# A nanobody against a DUF1344 protein

A binding site made of β-strands and loops poses a mixed chemical problem. Its backbone and polar side chains need hydrogen-bond partners, its nonpolar groups gain from burial, and any charge that loses water needs compensation. Here a 116-residue nanobody was varied against such a site on a DUF1344 domain-containing protein from Phyllobacteriaceae. All structures and outcomes were computed, with a predicted interface score standing in for an experiment.

Target: MRKYIAATAIVLALASVNGAFAKDLKATVKKVDALTSSVTLDSGQTVKLPAGVKAASLKAGDKVLVTYSTDAAGKTTVQSIKPSK

Starting nanobody: QVQLQESGGGLVQAGGSLRLSCVASGRISDDVENVWFRQAPGKERKFVAAIVGSSTKYAESVKGRFTISRDNAKNTVHLQMNSLKPEDTAVYYCHSEYEDYVGGYWGKGTQVTVSS

Numbering is sequential along each chain, not an antibody scheme. Swaps are always in the nanobody, and each step was compared with the parent sequence, the best design up to that point.

## The surface around target Phe21 and Lys23

Step 1 made the CDR3 swaps E97L/Y101R. Glu97 had formed a salt bridge with target Lys23 and a hydrogen bond to Tyr68, while Tyr101 lay against target Gln45. The pair scored above the start and became the parent sequence. In a shifted pose, Leu97 sat among target Phe21, Ala22, Lys23 and Tyr68, and Arg101 kept the Gln45 contact while adding a backbone hydrogen bond to Tyr68. Binder Asp31 also gained a backbone bond to Lys23. Covering the aromatic rings may have outweighed the lost salt bridge.

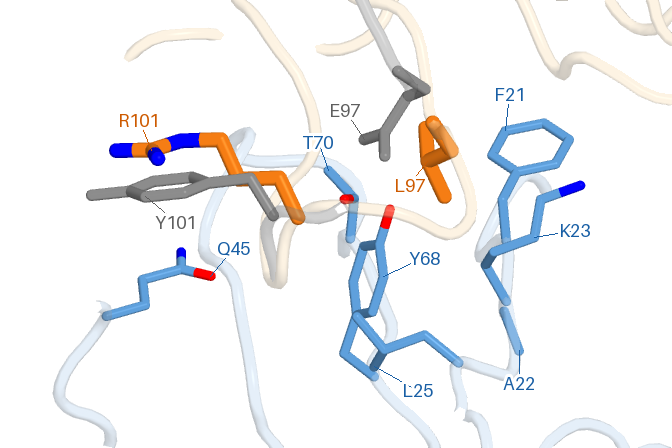
E97L/Y101R near target Phe21, Lys23, Gln45 and Tyr68, with old side chains gray, new ones orange and target residues blue. These views use one predicted model apiece and draw its polar contacts as dashes; the text follows the consensus of the predictions, so the two can differ.

Step 2 introduced S29D/E33L in CDR1. Ser29 had no lasting contact, whereas Glu33 touched target Phe21 and paired with Lys23. The result was a predicted gain, and both swaps were kept. Asp29 stayed clear of the target, and Leu33 retained only the Phe21 contact. Leucine is plausibly a better neighbour for a phenyl ring than a carboxylate is.

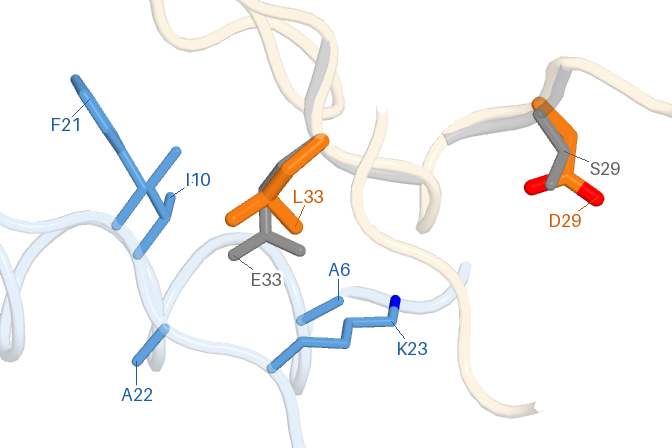
E33L/S29D with target Phe21, Ala22 and Lys23, the old binder overlaid on the new pose.

In step 3, K57M/E99D replaced a CDR2 lysine resting on target Leu14 and a CDR3 glutamate resting on Lys23. This design was superior by the score and was carried forward. Met57 joined the group around Phe21, and the shorter Asp99 met target Leu25. A fuller nonpolar shell around the ring could explain the gain, although neither swap was tested alone.

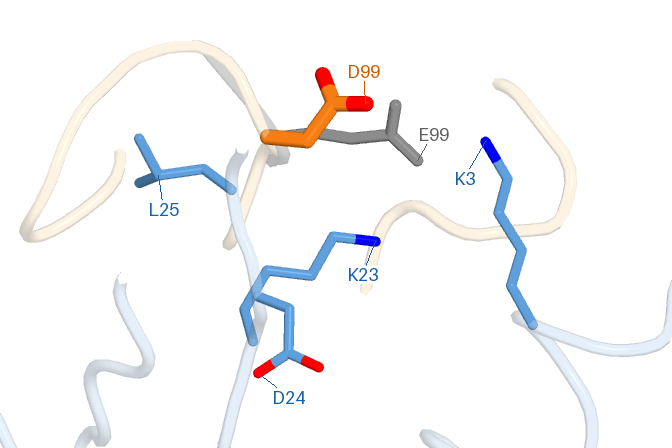
E99D beside target Lys23, Asp24 and Leu25.

## The CDR loops along the target strands

Step 4 tried D31R/D100P. Asp31 had the backbone bond to target Lys23, and Asp100 only grazed Ser43. A large predicted loss left the parent sequence in place. The model could not position the variant reliably, so explanations are tentative: arginine may be repelled by the nearby lysine, or proline may distort CDR3.

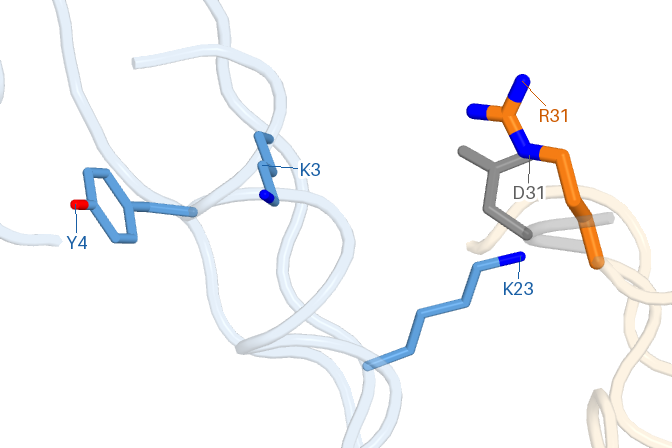
D31R near target Lys3, Tyr4 and Lys23.

Step 5, H95Q/Y98M, changed a histidine hydrogen-bonded to target Thr70 and a tyrosine with a backbone bond to Tyr68. It scored below the parent sequence and was dropped. The pose moved and both bonds disappeared, leaving Gln95 just brushing Gly74 and Met98 brushing Lys23. Binder Phe37 also left Thr70 and Ala72, and a new Asp99 salt bridge to Lys23 apparently did not compensate.

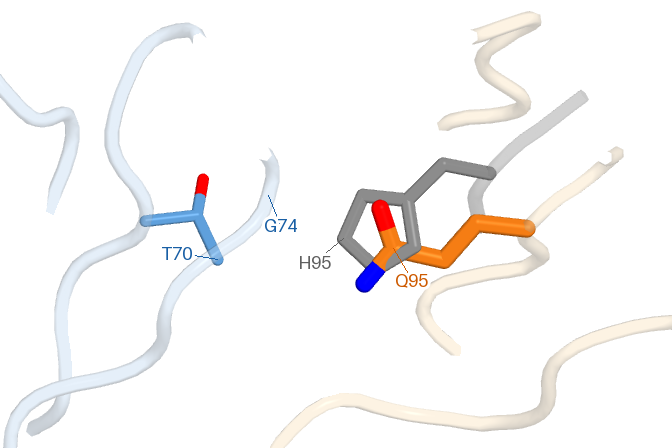
H95Q with target Thr70 and Gly74.

For step 6 the swaps were S55P/G104S. Ser55 had no regular target partner, and Gly104 lightly touched target Tyr68. The pair was predicted to destabilize the complex greatly and was discarded. No dependable binding mode emerged. Both swaps restrict backbone angles, which may matter more here than direct contact.

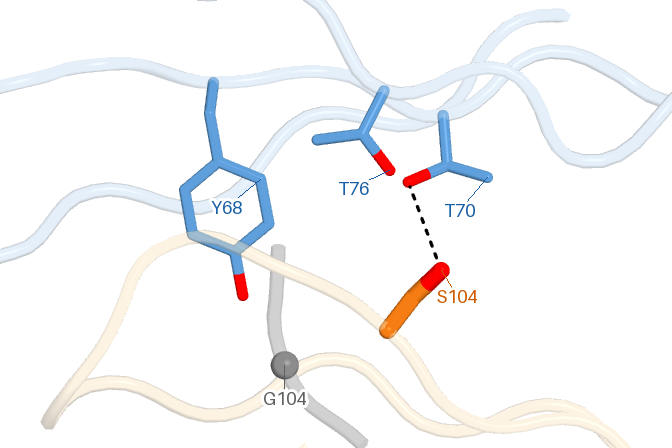
G104S near target Tyr68, Thr70 and Thr76.

Step 7 combined S55G/D99T, altering the same serine and the aspartate against target Leu25. It fell far below the parent sequence, which was retained. With the docking unresolved, either a looser CDR2 or the loss of the CDR3 carboxylate could have been responsible.

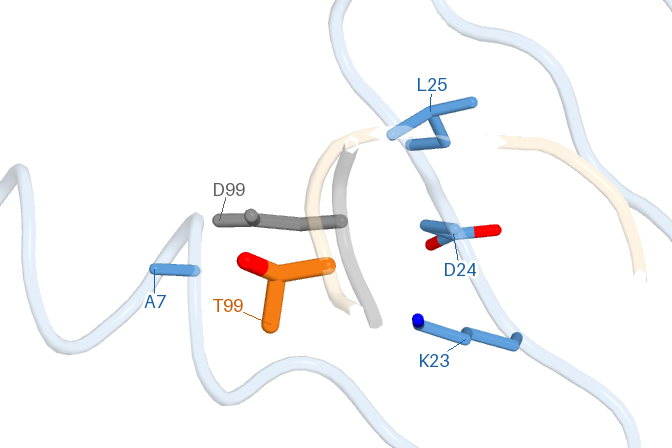
D99T beside target Lys23, Asp24 and Leu25.

Step 8 applied D99Q/G103S to that aspartate and to a glycine skimming target Tyr68 and Thr76. By the score it was greatly inferior, and it was set aside. Again the complex had no trustworthy geometry. Glutamine removes a charge, while serine may crowd a turn that needs glycine.

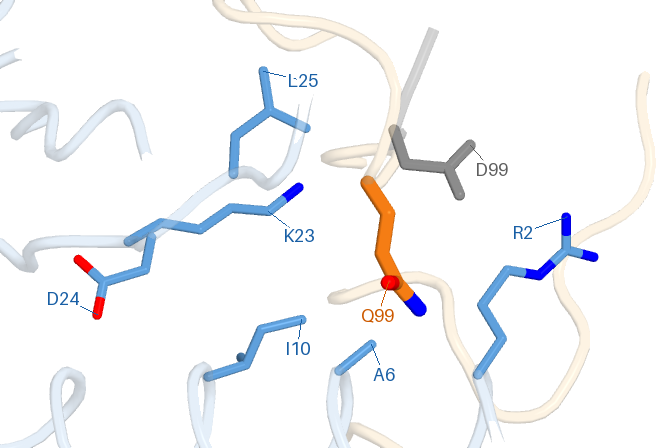
D99Q with target Lys23, Asp24 and Leu25.

## The Phe21 patch and the Leu25–Val47 pocket

Step 9, L33E/L97E, restored the original glutamates. Both leucines had contacted target Phe21, and Leu97 also touched Lys23 and Tyr68. The outcome was a large predicted loss, so the leucines stayed. In a shifted pose, Glu33 bonded to target Thr8 and Lys23, and Glu97 to Tyr68, but both left Phe21, as did binder Val35. These polar bonds seem a poor exchange for burying the ring.

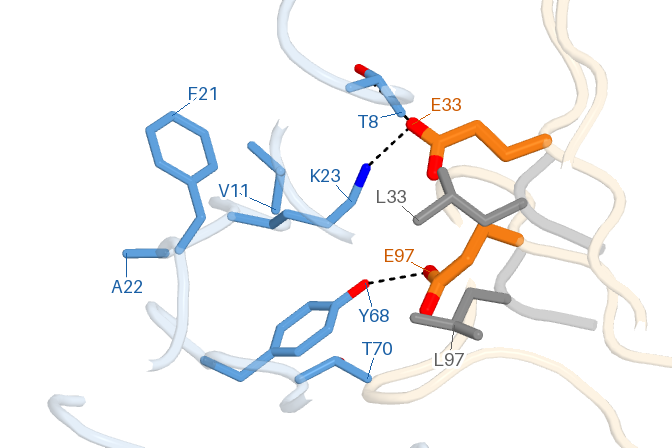
L97E/L33E with target Thr8, Phe21, Lys23 and Tyr68.

Step 10 made V35A/V102F. Val35 had leaned on target Phe21, while Val102 sat among Leu25, Val47 and Tyr68 with a backbone bond to Gln45. The variant was inferior by the score and was not kept. Ala35 scarcely reached Phe21. Phe102 preserved the backbone bond but traded Leu25 for Thr76 and Val78, and binder Phe37 lost Thr70 and Ala72. One side chain may have been too small and the other too large.

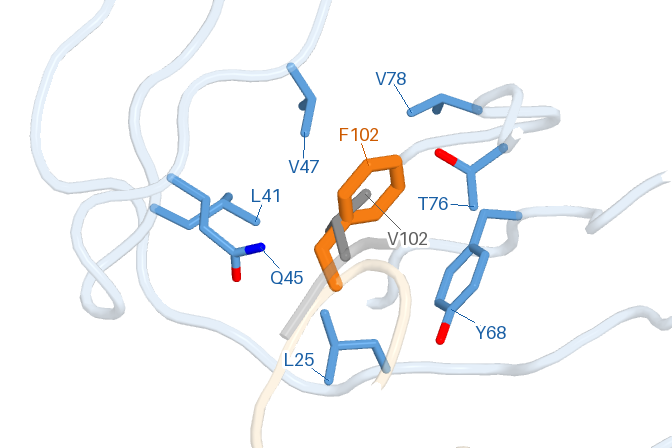
V102F among target Leu25, Val47, Tyr68, Thr76 and Val78.

In step 11, D31Y/V35L enlarged the residue bonded to target Lys23 and the valine against Phe21. The score was essentially level, and the parent sequence stood. Tyr31 kept the backbone bond and reached target Lys3, while Leu35 stayed on Phe21. Binder Phe37 and His95 lost their links to Thr70, perhaps offsetting any benefit.

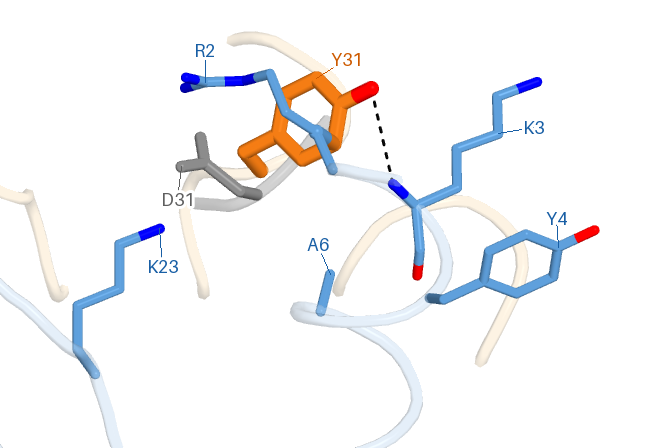
D31Y near target Lys3, Tyr4 and Lys23.

Step 12 tested S55N/V102T, at the noncontacting serine and the valine between target Leu25, Val47 and Tyr68. It was predicted to destabilize the complex severely and was rejected. No reliable arrangement was found. Threonine has valine's shape but would put a hydroxyl into a largely nonpolar pocket, a plausible cost alongside any effect of Asn55.

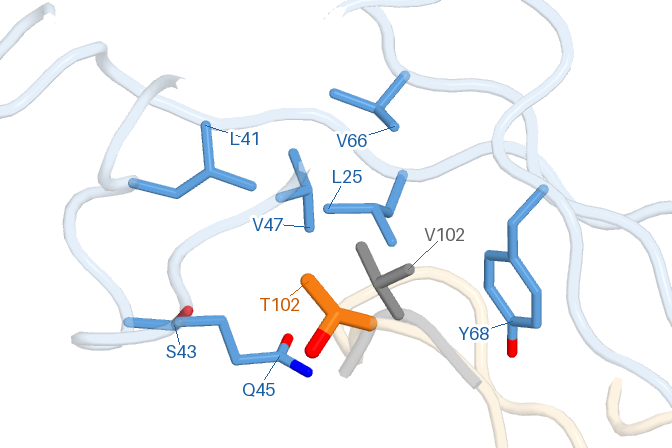
V102T overlaid on the earlier design's pose, with target Leu25, Gln45, Val47 and Tyr68.

Step 13 brought M57K/D99Y to the residues contacting target Phe21 and Leu25, respectively. It scored far below the parent sequence and went no further. The binder shifted, leaving Lys57 only faintly on Leu14 and Tyr99 faintly on Lys23. Binder Ala50 also came off Phe21, again suggesting that uncovering this ring is costly.

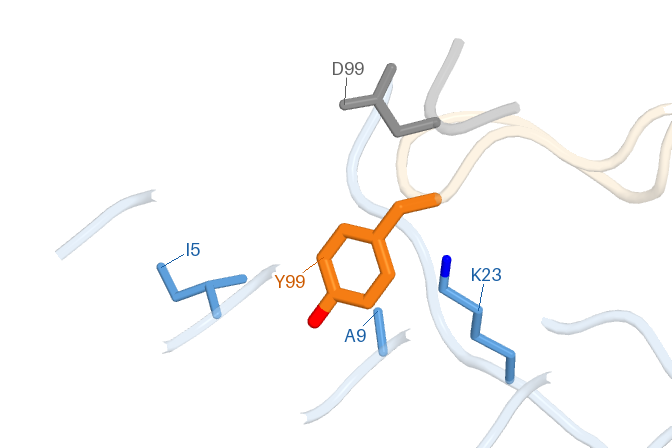
D99Y near target Ile5, Ala9 and Lys23, the old binder overlaid on the new pose.

## The rim at Lys23 and the adjoining nonpolar contacts

Step 14 was D30I/D31W. Asp30 had no persistent contact, and Asp31 made the backbone bond to target Lys23. The predicted loss was large, and neither swap was adopted. Ile30 found no partner, while Trp31 lay against target Tyr4 without the Lys23 bond. Losing that bond may have mattered, but bulk alone is an unlikely cause, since tyrosine had been tolerated here.

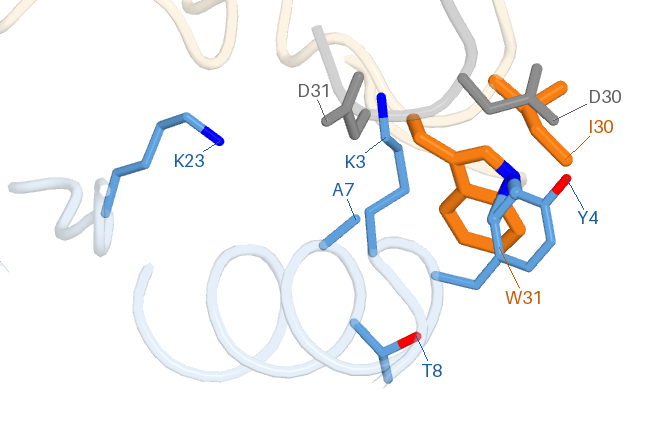
D31W/D30I near target Lys3, Tyr4 and Lys23.

Step 15, D31S/Y98R, changed residues with backbone bonds to target Lys23 and Tyr68, respectively. It scored above the parent sequence and replaced it. Ser31 and Arg98 made the same bonds as their predecessors, so the contacts do not explain the gain.

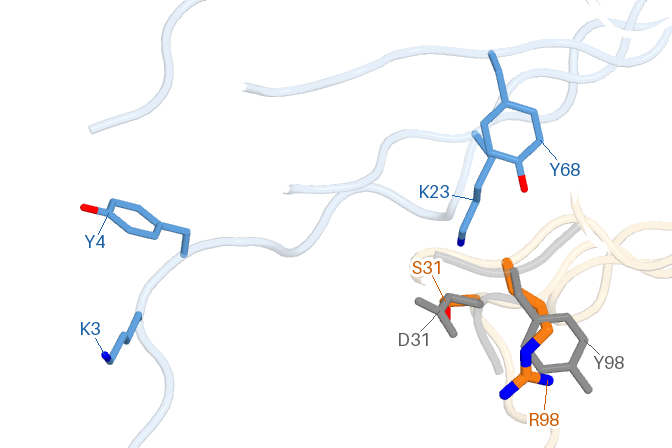
D31S/Y98R with target Lys23 and Tyr68.

Step 16 made S31D/L33V, at the serine bonded to target Lys23 and the leucine on Phe21. No clear change was predicted, so the parent sequence remained. Asp31 kept the backbone bond and added a Lys23 salt bridge and an Ile5 contact, while Val33 still met Phe21. The salt bridge may be worth little, or the smaller valine may have cancelled it.

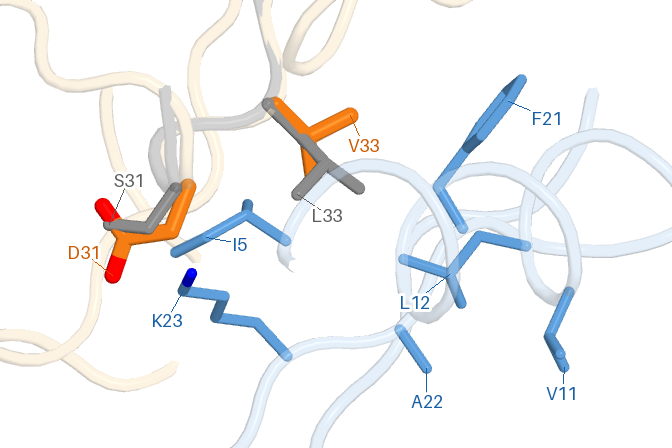
L33V/S31D with target Ile5, Phe21 and Lys23.

In step 17, V35I/D99L altered the valine on target Phe21 and the aspartate on Leu25. The design was far inferior by the score and was abandoned. Its placement on the target was uncertain. Every replacement of Asp99 had accompanied a large loss, hinting that the aspartate supports the loop's shape or charge, though each came with another swap.

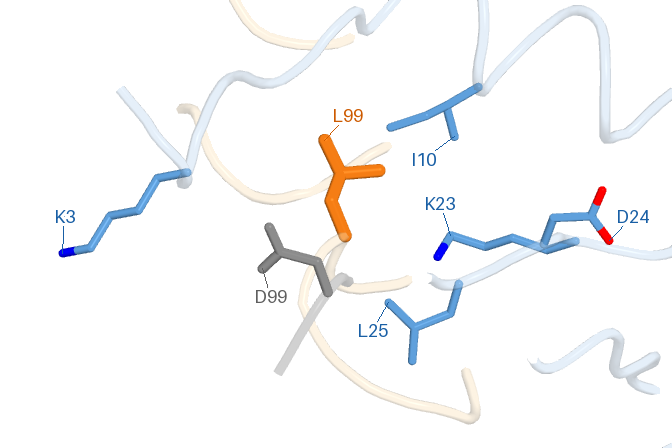
D99L beside target Lys23, Asp24 and Leu25.

Step 18 paired A50M/V102T. Ala50 had touched target Phe21, and Val102 occupied the pocket by Leu25 and Val47. A large predicted loss kept the parent sequence unchanged. The model settled on no credible complex. Methionine may overfill the space beside Phe21, and Thr102 had now fared badly with different partners.

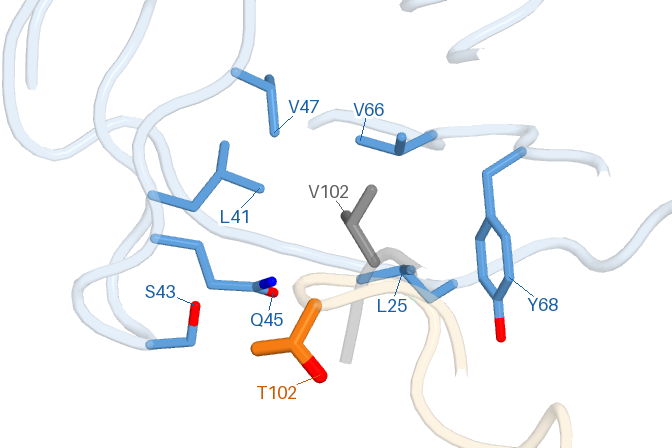
V102T overlaid on the earlier design's pose, with target Leu25, Val47, Val66 and Tyr68.

## The interface as a whole

The best design came from step 15 and carried S29D/D31S/E33L/K57M/E97L/Y98R/E99D/Y101R. It scored far above the start, with a confidently predicted interface.

Final nanobody: QVQLQESGGGLVQAGGSLRLSCVASGRIDDSVLNVWFRQAPGKERKFVAAIVGSSTMYAESVKGRFTISRDNAKNTVHLQMNSLKPEDTAVYYCHSLRDDRVGGYWGKGTQVTVSS

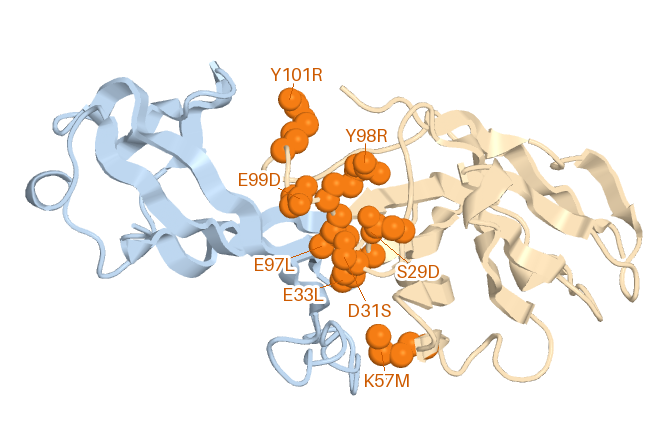
The final complex, with the target pale blue, the binder pale orange and side chains that differ from the start as orange spheres.

The predictions favor a nonpolar shell around target Phe21, built from binder Leu33, Val35, Phe47, Ala50, Met57 and Leu97. Valine at 33 and leucine at 35 were also tolerated. They favor compact, nonpolar Val102 against target Leu25, Val47 and Tyr68, with Phe37, Phe47, His95 and Trp106 covering the target stretch from Thr70 to Gly74. Backbone hydrogen bonds complete the fit: binder 31 to target Lys23, 98 and 101 to Tyr68, 102 to Gln45, and 47 to Ala72.

Since all swaps came in pairs, the cautions are provisional. The predictions disfavor charged residues at 33, 57 and 97, even where a salt bridge to Lys23 can form. They also disfavor arginine or tryptophan at 31, methionine at 50, and threonine or phenylalanine at 102. They favor keeping Asp99, along with Ser55, Asp100, Gly103 and Gly104, which may shape the loops despite making little or no contact with the target.